Q: What surface of the target does this binder cover? The target is a ribbon-helix-helix domain-containing protein from Rhodobacterales, and the binder is a 67-residue minibinder.

Target: MCRLFVGADTSFWESNTRVFRVDGALLSLEIENFYWDVLERIARRDGMNTEQLVNTLYFEAIDADHTEGSFASFLRVCCGRFLDLLQKGEIPDDDTPIRELDADATLKREKQPRLRVVYEA

Starting binder: NSLEFSSKEEVREYIIREADELALKYGDDMKAIREISEIAKEQEKEDADLEELVKRLQELKEKLEKQ

This is the structural model for those sequences.
């Protein structure tokens, strides 16, 4: 692989620990700087800073009873899904806030098999 | 074993200090943080059973140290 992956900025692999107070308890998050950068990008779309996004996602996870495992793992998956949905065009590549998107429609499309039509010339 | 405190506020401060230490040690384990959050909110109530909250916190600590 033409050094595309190993040649990236080494700071991406360095972890940074941030501590937040959420719902009366401390939450200590250690994730790689690459993911902190993606979280900041997500937060900016909705007019938030990273702390506000972390708080929002924490309460959403609790409300949905998504409490198995680490919150860091949950956040890394959210980052990956954001980039994947952006690449697929499910999240527009513009300044549209994520909170304004039709989440139910997007989730429904993710569960459906995609139809491919092969054209012969 | 028993702990002696001069006031209810001293017990509340103990609970929060121990809860924060536990949260920092077990980081982002969501089940643990949720239980700590419930204890932290309950101790704020004027009619809280502070002895029970200390017991719950110790039981959580023992549970987490066994995993």

A: It covers the target's strands and turn from V19 to L29, plus the helices and loop from Y58 to F74, using its first two helices and their connecting loop. All structures and binding effects here are computed, with nothing measured experimentally. Residues belong to the binder unless marked as the target's.

Q: What does D28N do in the binder's loop?

A: Predicted affinity falls. D28 rests against target L29, S70 and F71 and hydrogen-bonds to the backbone of target F71 and A72, whereas N28 keeps only target S70. A carboxylate probably suits the exposed backbone amides at this helix start better.

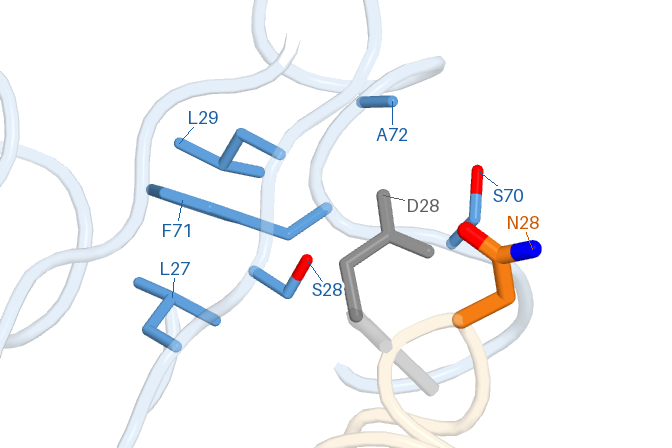
D28N beside target S70, F71 and A72, with the old side chain gray, the new one orange and target residues blue. Each close-up shows one of several predicted models, with close polar atoms joined by dashes; a bond that most other predictions lack is treated as absent in the text.

Q: And D29N/K31T/I33T, running into helix 2?

A: This variant is inferior by the score. Position 31 trades a salt bridge with target E68 for a hydrogen bond to target T67's backbone. Positions 29 and 33 keep their partners, but D28 loses target L29. No single mutation can be blamed.

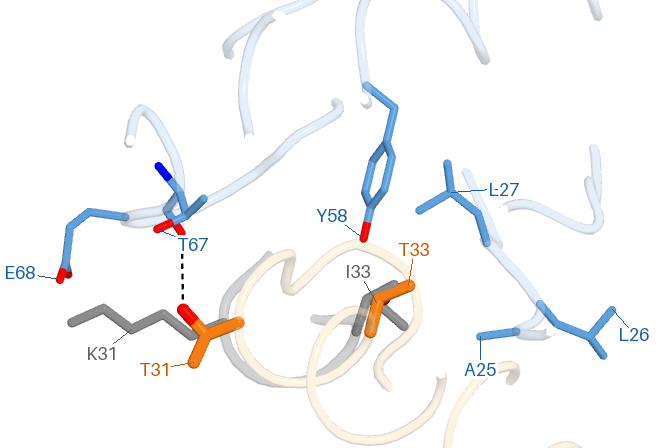
I33T and K31T near target Y58, T67 and E68.

Q: How does A23L fare in helix 1?

A: Predicted affinity falls sharply. A23 lies against target L26, and with leucine the binder has no reliable placement, suggesting too little room for a larger side chain.

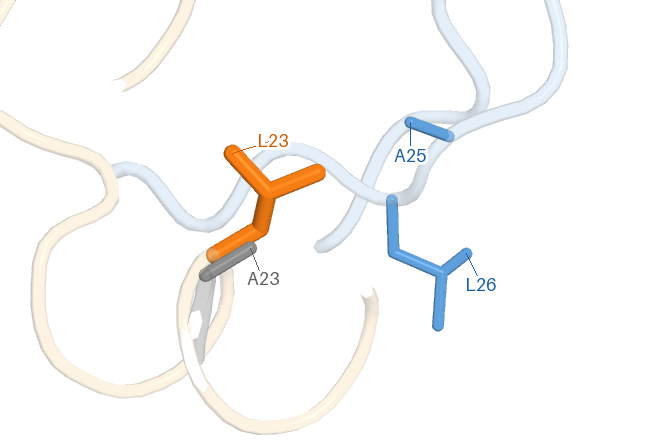
A23L beside target A25 and L26.

Q: What about I36W in helix 2?

A: It is predicted to diminish binding. Isoleucine sits against target A25, while tryptophan only grazes target A25 and L26. D28 and M30 also lose packing, so the bulky ring may shift the binder.

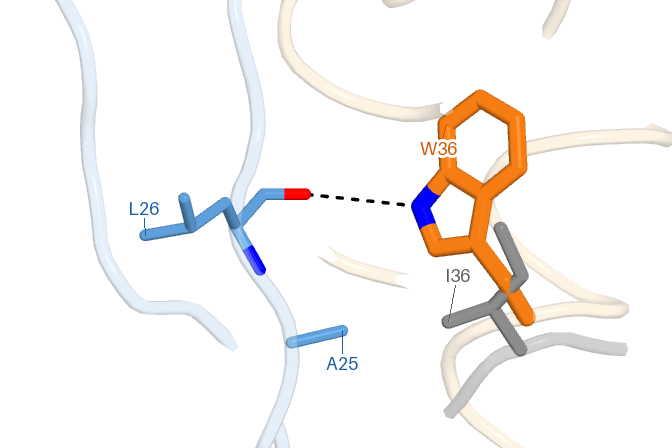
I36W beside target A25 and L26.

Q: What happens with D20I/G27T/K31L?

A: The variant is far inferior by the score, and its binding position is uncertain. It removes the charges pairing D20 with target R21 and K31 with target E68, and replaces a loop glycine whose backbone bonds to target S28. Any of these could matter.

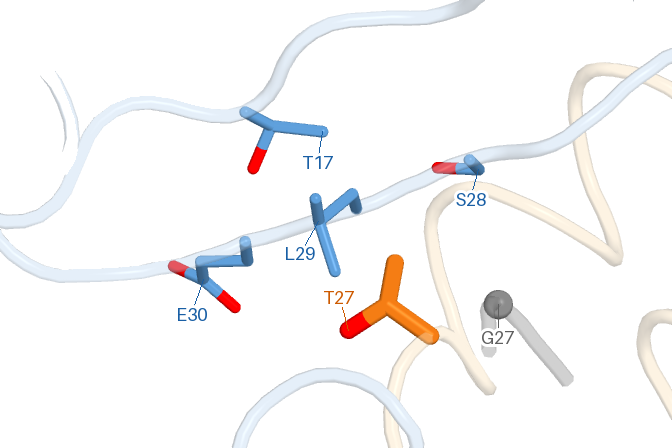
G27T near target S28 and L29.

Q: And M30Q/I36S, both in helix 2?

A: Predicted affinity falls steeply, and no dependable complex emerges. M30 lies against target Y58, T67 and F71, and I36 against target A25, so polar replacements plausibly weaken this largely hydrophobic packing.

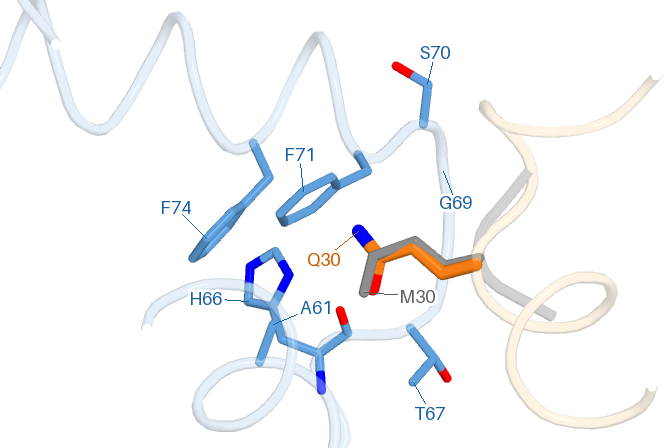
M30Q near target T67, F71 and F74.

Q: What comes of D20P/R34M?

A: The pair is predicted to diminish binding greatly, leaving the docking unresolved. Neither replacement can form the original salt bridges, to target R21 and D65 respectively, and proline may also distort helix 1.

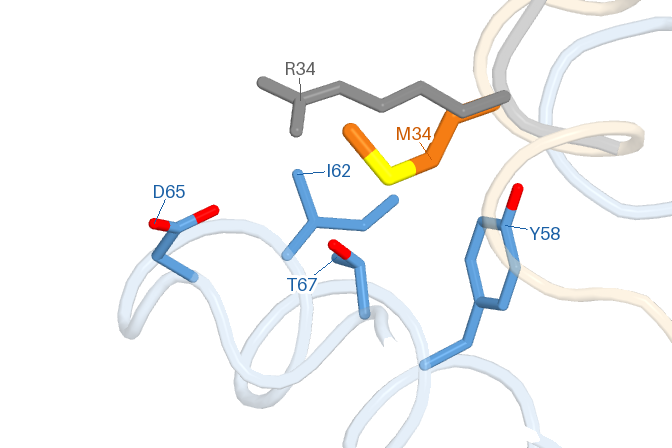
R34M near target I62 and D65.

Q: How about D28N/I33F?

A: Predicted affinity rises, and this becomes the parent sequence, on which further mutations are made. I33 meets only target Y58, but F33 also reaches target V22, A25, L26, L27 and F71, bridging strands and helices. N28 keeps just a backbone bond with target F71. Since D28N alone is unfavorable, the aromatic ring probably supplies the gain.

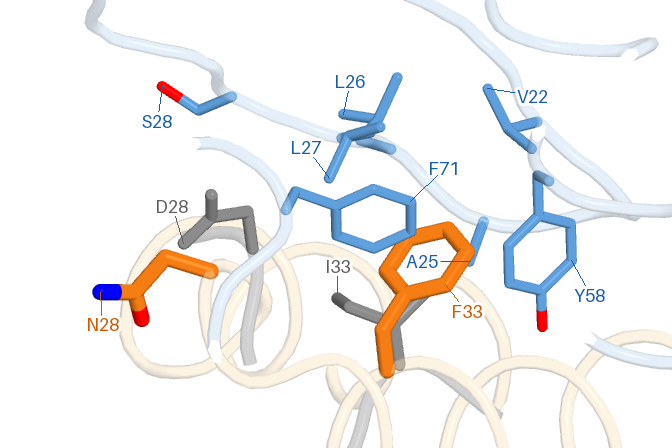
D28N and I33F among target V22, L27, Y58 and F71.

Q: What does M30K/A40M do in helix 2?

A: Predicted affinity is about level, so the parent sequence stays. K30 loses target F74 but keeps target T67, S70 and F71, adding hydrogen bonds to target H66 and E68. M40 settles against target G24. Lysine's long chain may partly substitute for methionine's.

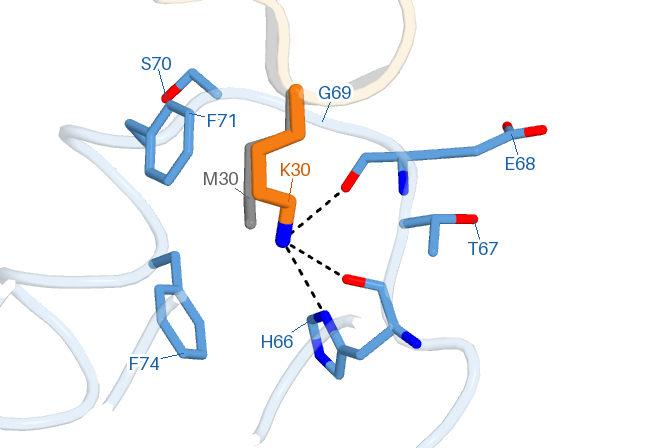
M30K near target H66, E68 and F71.

Q: And K41H, further along that helix?

A: It is inferior by the score. K41 forms a salt bridge with target D23, which the shorter, mostly neutral histidine merely brushes. S37 also loses its bond to that residue's backbone.

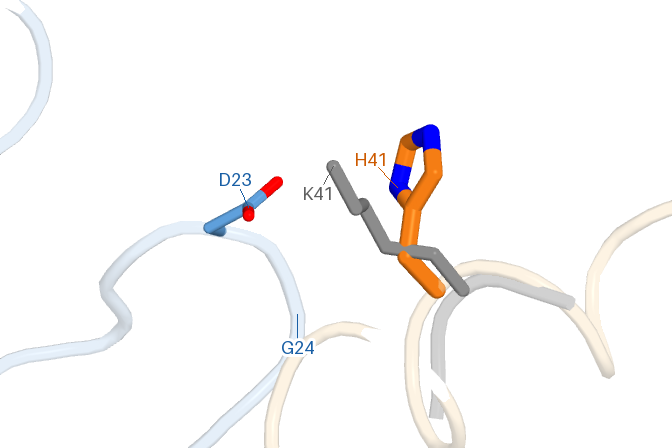
K41H beside target D23 and G24.

Q: What is the effect of M30D?

A: Predicted affinity falls a long way. Aspartate bonds to target F71's backbone but gives up target T67, G69 and F74, while N28 and K31 lose backbone bonds. A short, charged side chain seems ill suited to this partly aromatic site.

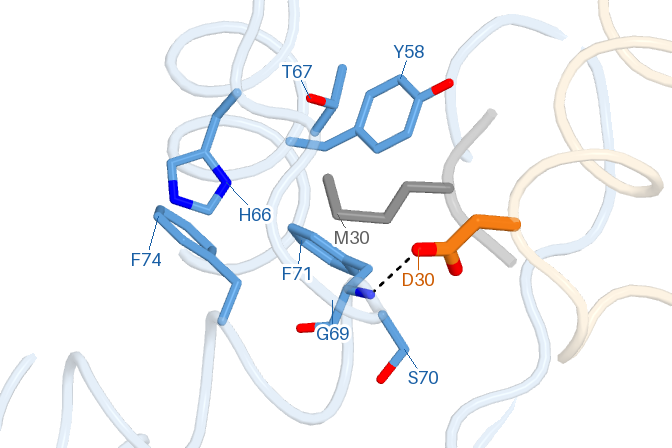
M30D near target T67, F71 and F74.

Q: How does F33L/S37V compare?

A: It is far inferior by the score. L33 holds target L27, Y58 and F71 but no longer reaches target V22, A25 or L26. In the same helix, V37 touches target D23 without serine's hydrogen bonds. Both losses may contribute.

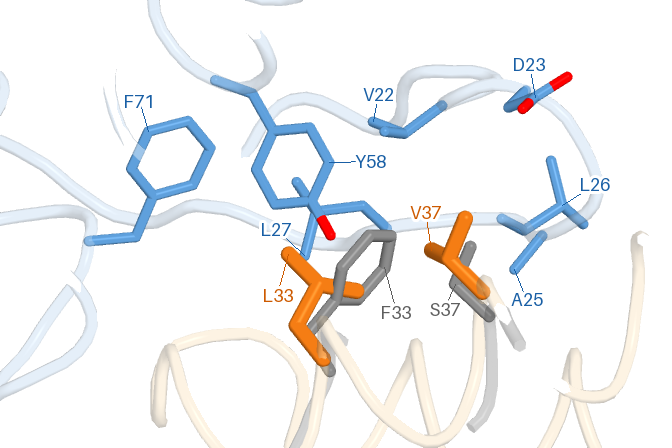
F33L and S37V near target V22, D23 and Y58.

Q: What about D20Y/D29Q/F33W?

A: These mutations are predicted to diminish binding severely, with no trustworthy arrangement of the complex. Tyrosine removes the charge facing target R21, and tryptophan may overfill F33's site, while D29 has little contact to lose. Their effects cannot be separated.

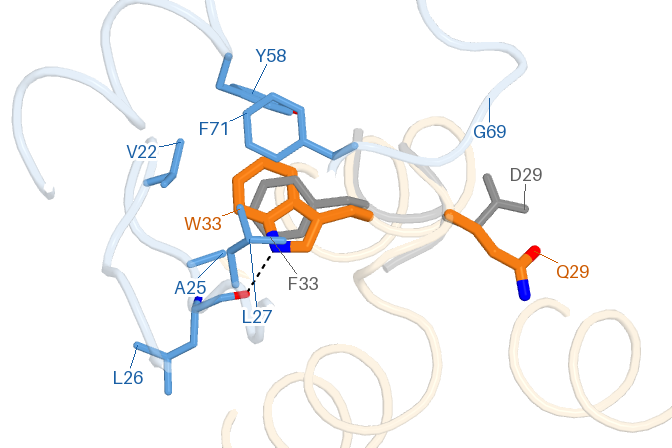
F33W and D29Q near target L27, Y58 and G69.

Q: And A23G in helix 1?

A: It is predicted to boost binding and joins the parent sequence. Like alanine in the preceding parent, glycine only skims the target strand. However, D20 gains a bond to target L26's backbone, L24 meets target V19, and N28 meets target S70, though F33 and S37 lose some contact. Removing the methyl may let helix 1 sit closer, consistent with A23L.

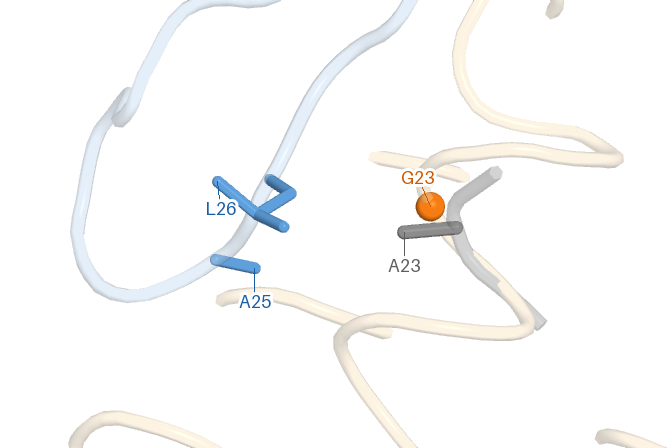
A23G beside target A25 and L26.

Q: What follows from I16V/K41R/K55R?

A: Predicted affinity hardly moves, and the mutations are not kept. Positions 16 and 55, in helices 1 and 3, make no lasting target contact, and R41 preserves the salt bridge with target D23.

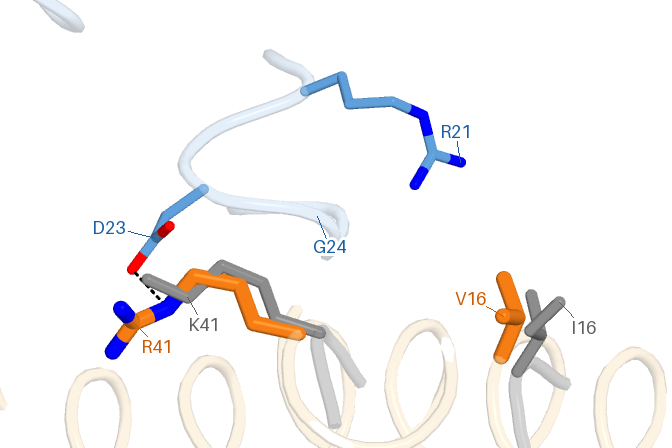
K41R and I16V, with target R21, D23 and G24.

Q: How does M30T/K31H do?

A: Predicted affinity falls markedly. T30 retains target T67 but loses target S70, F71 and the backbone bond with target G69. H31 maintains its backbone bond with target T67, making the shortened residue 30 the likelier cause, though it is not isolated.

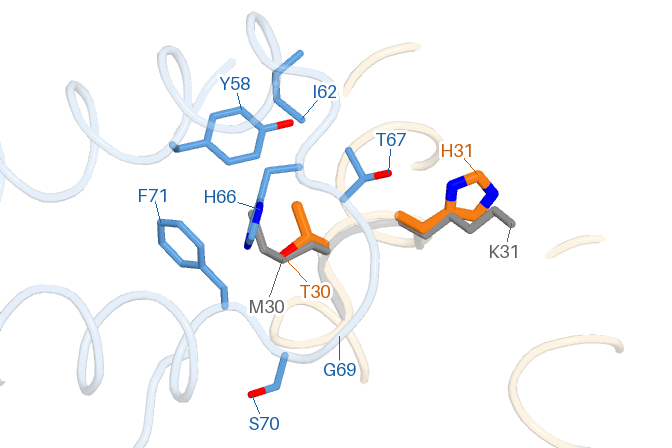
M30T and K31H near target T67, G69 and F71.

Q: And M30E/K31I/R34L?

A: By the score it is greatly inferior, and the binder cannot be placed with confidence. L34 cannot replace R34's salt bridge with target D65, and E30 may be unwelcome beside an already acidic target loop.

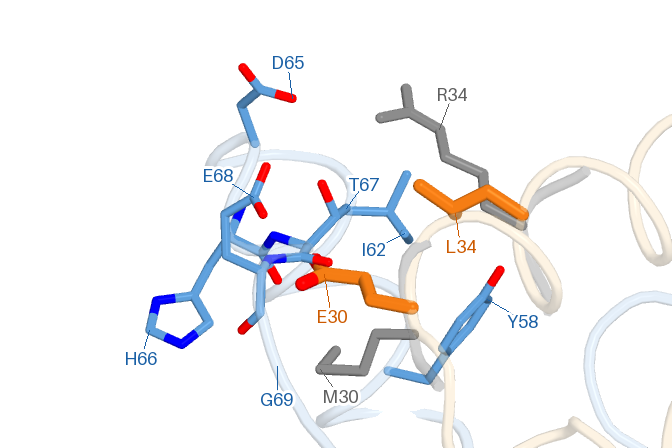
M30E and R34L laid onto the earlier design's pose, near target I62, D65 and E68.

Q: What does K41R do alone?

A: Predicted binding is essentially unchanged, and the parent sequence keeps lysine. Either long, positive side chain lies against target D23 and forms the salt bridge.

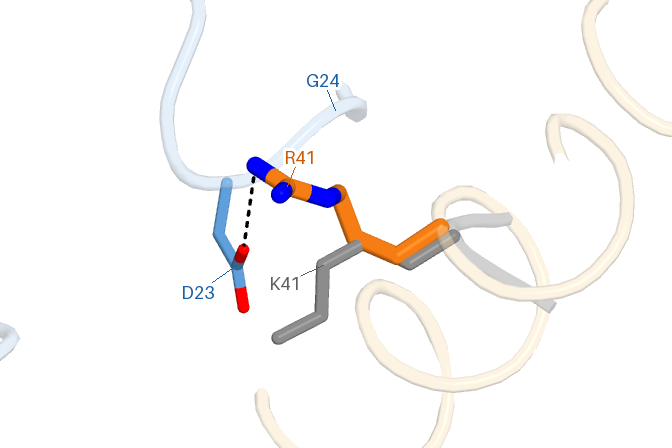
K41R beside target D23 and G24.

Q: What about V11M/A40G/K41R?

A: This variant is superior by the score and becomes the parent sequence. Position 11 in helix 1 still lacks steady target contact, G40 only grazes target G24, and R41 pairs with target D23. S37 gains packing against target G24, while F33 loses target L26. As K41R alone is neutral, glycine may help by letting the target's turn approach, but the contacts do not settle the cause.

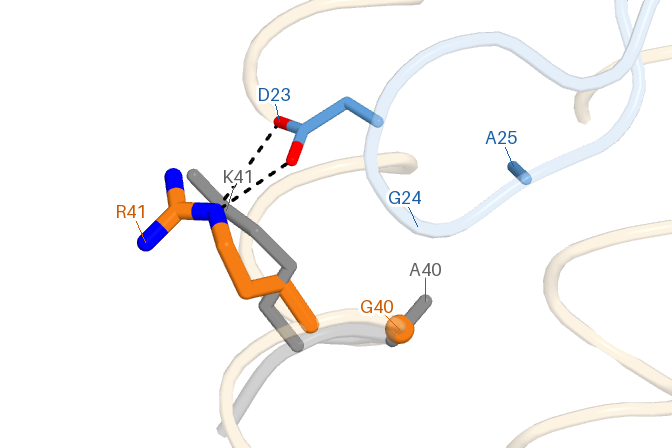
K41R and A40G near target D23, G24 and A25.

Q: Which design is best overall?

A: The one carrying V11M/A23G/D28N/I33F/A40G/K41R. Its predicted affinity is far above the start's, and its interface is modelled with confidence.

Final binder: NSLEFSSKEEMREYIIREADELGLKYGNDMKAFREISEIGREQEKEDADLEELVKRLQELKEKLEKQ

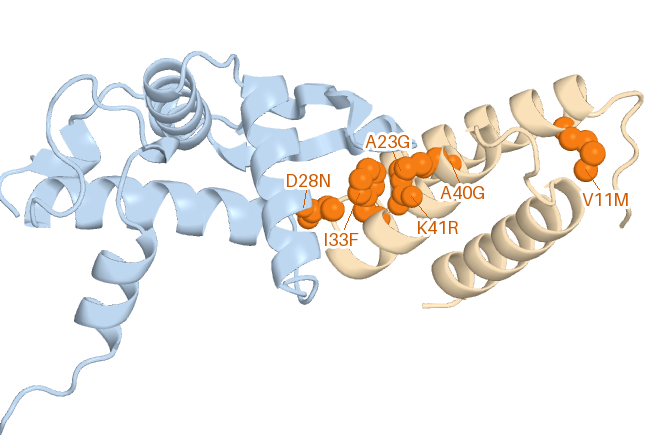
The final complex, with the target pale blue, the binder pale orange and side chains differing from the start as orange spheres.

Q: What does this target want from a binder?

A: The predictions favor phenylalanine at 33, spanning target V22, L27, Y58 and F71, and a long side chain at 30 against target T67 and F71. Methionine serves there, and lysine is tolerated alongside A40M.

Around this center, they favor lysine or arginine at 41 for target D23. The best design also retains D20 for target R21, L24 for target V19 and L26, R34 for target D65, S37 for target D23, and hydrogen bonds from residue 28 to the backbone of target F71 and A72. Glycine is preferred at 23, and possibly at 40.

They disfavor bulk at 23, tryptophan at 36, histidine at 41 and aspartate at 30. Variants removing the charge at 20 or 34 also fare badly, although always in combination with other mutations.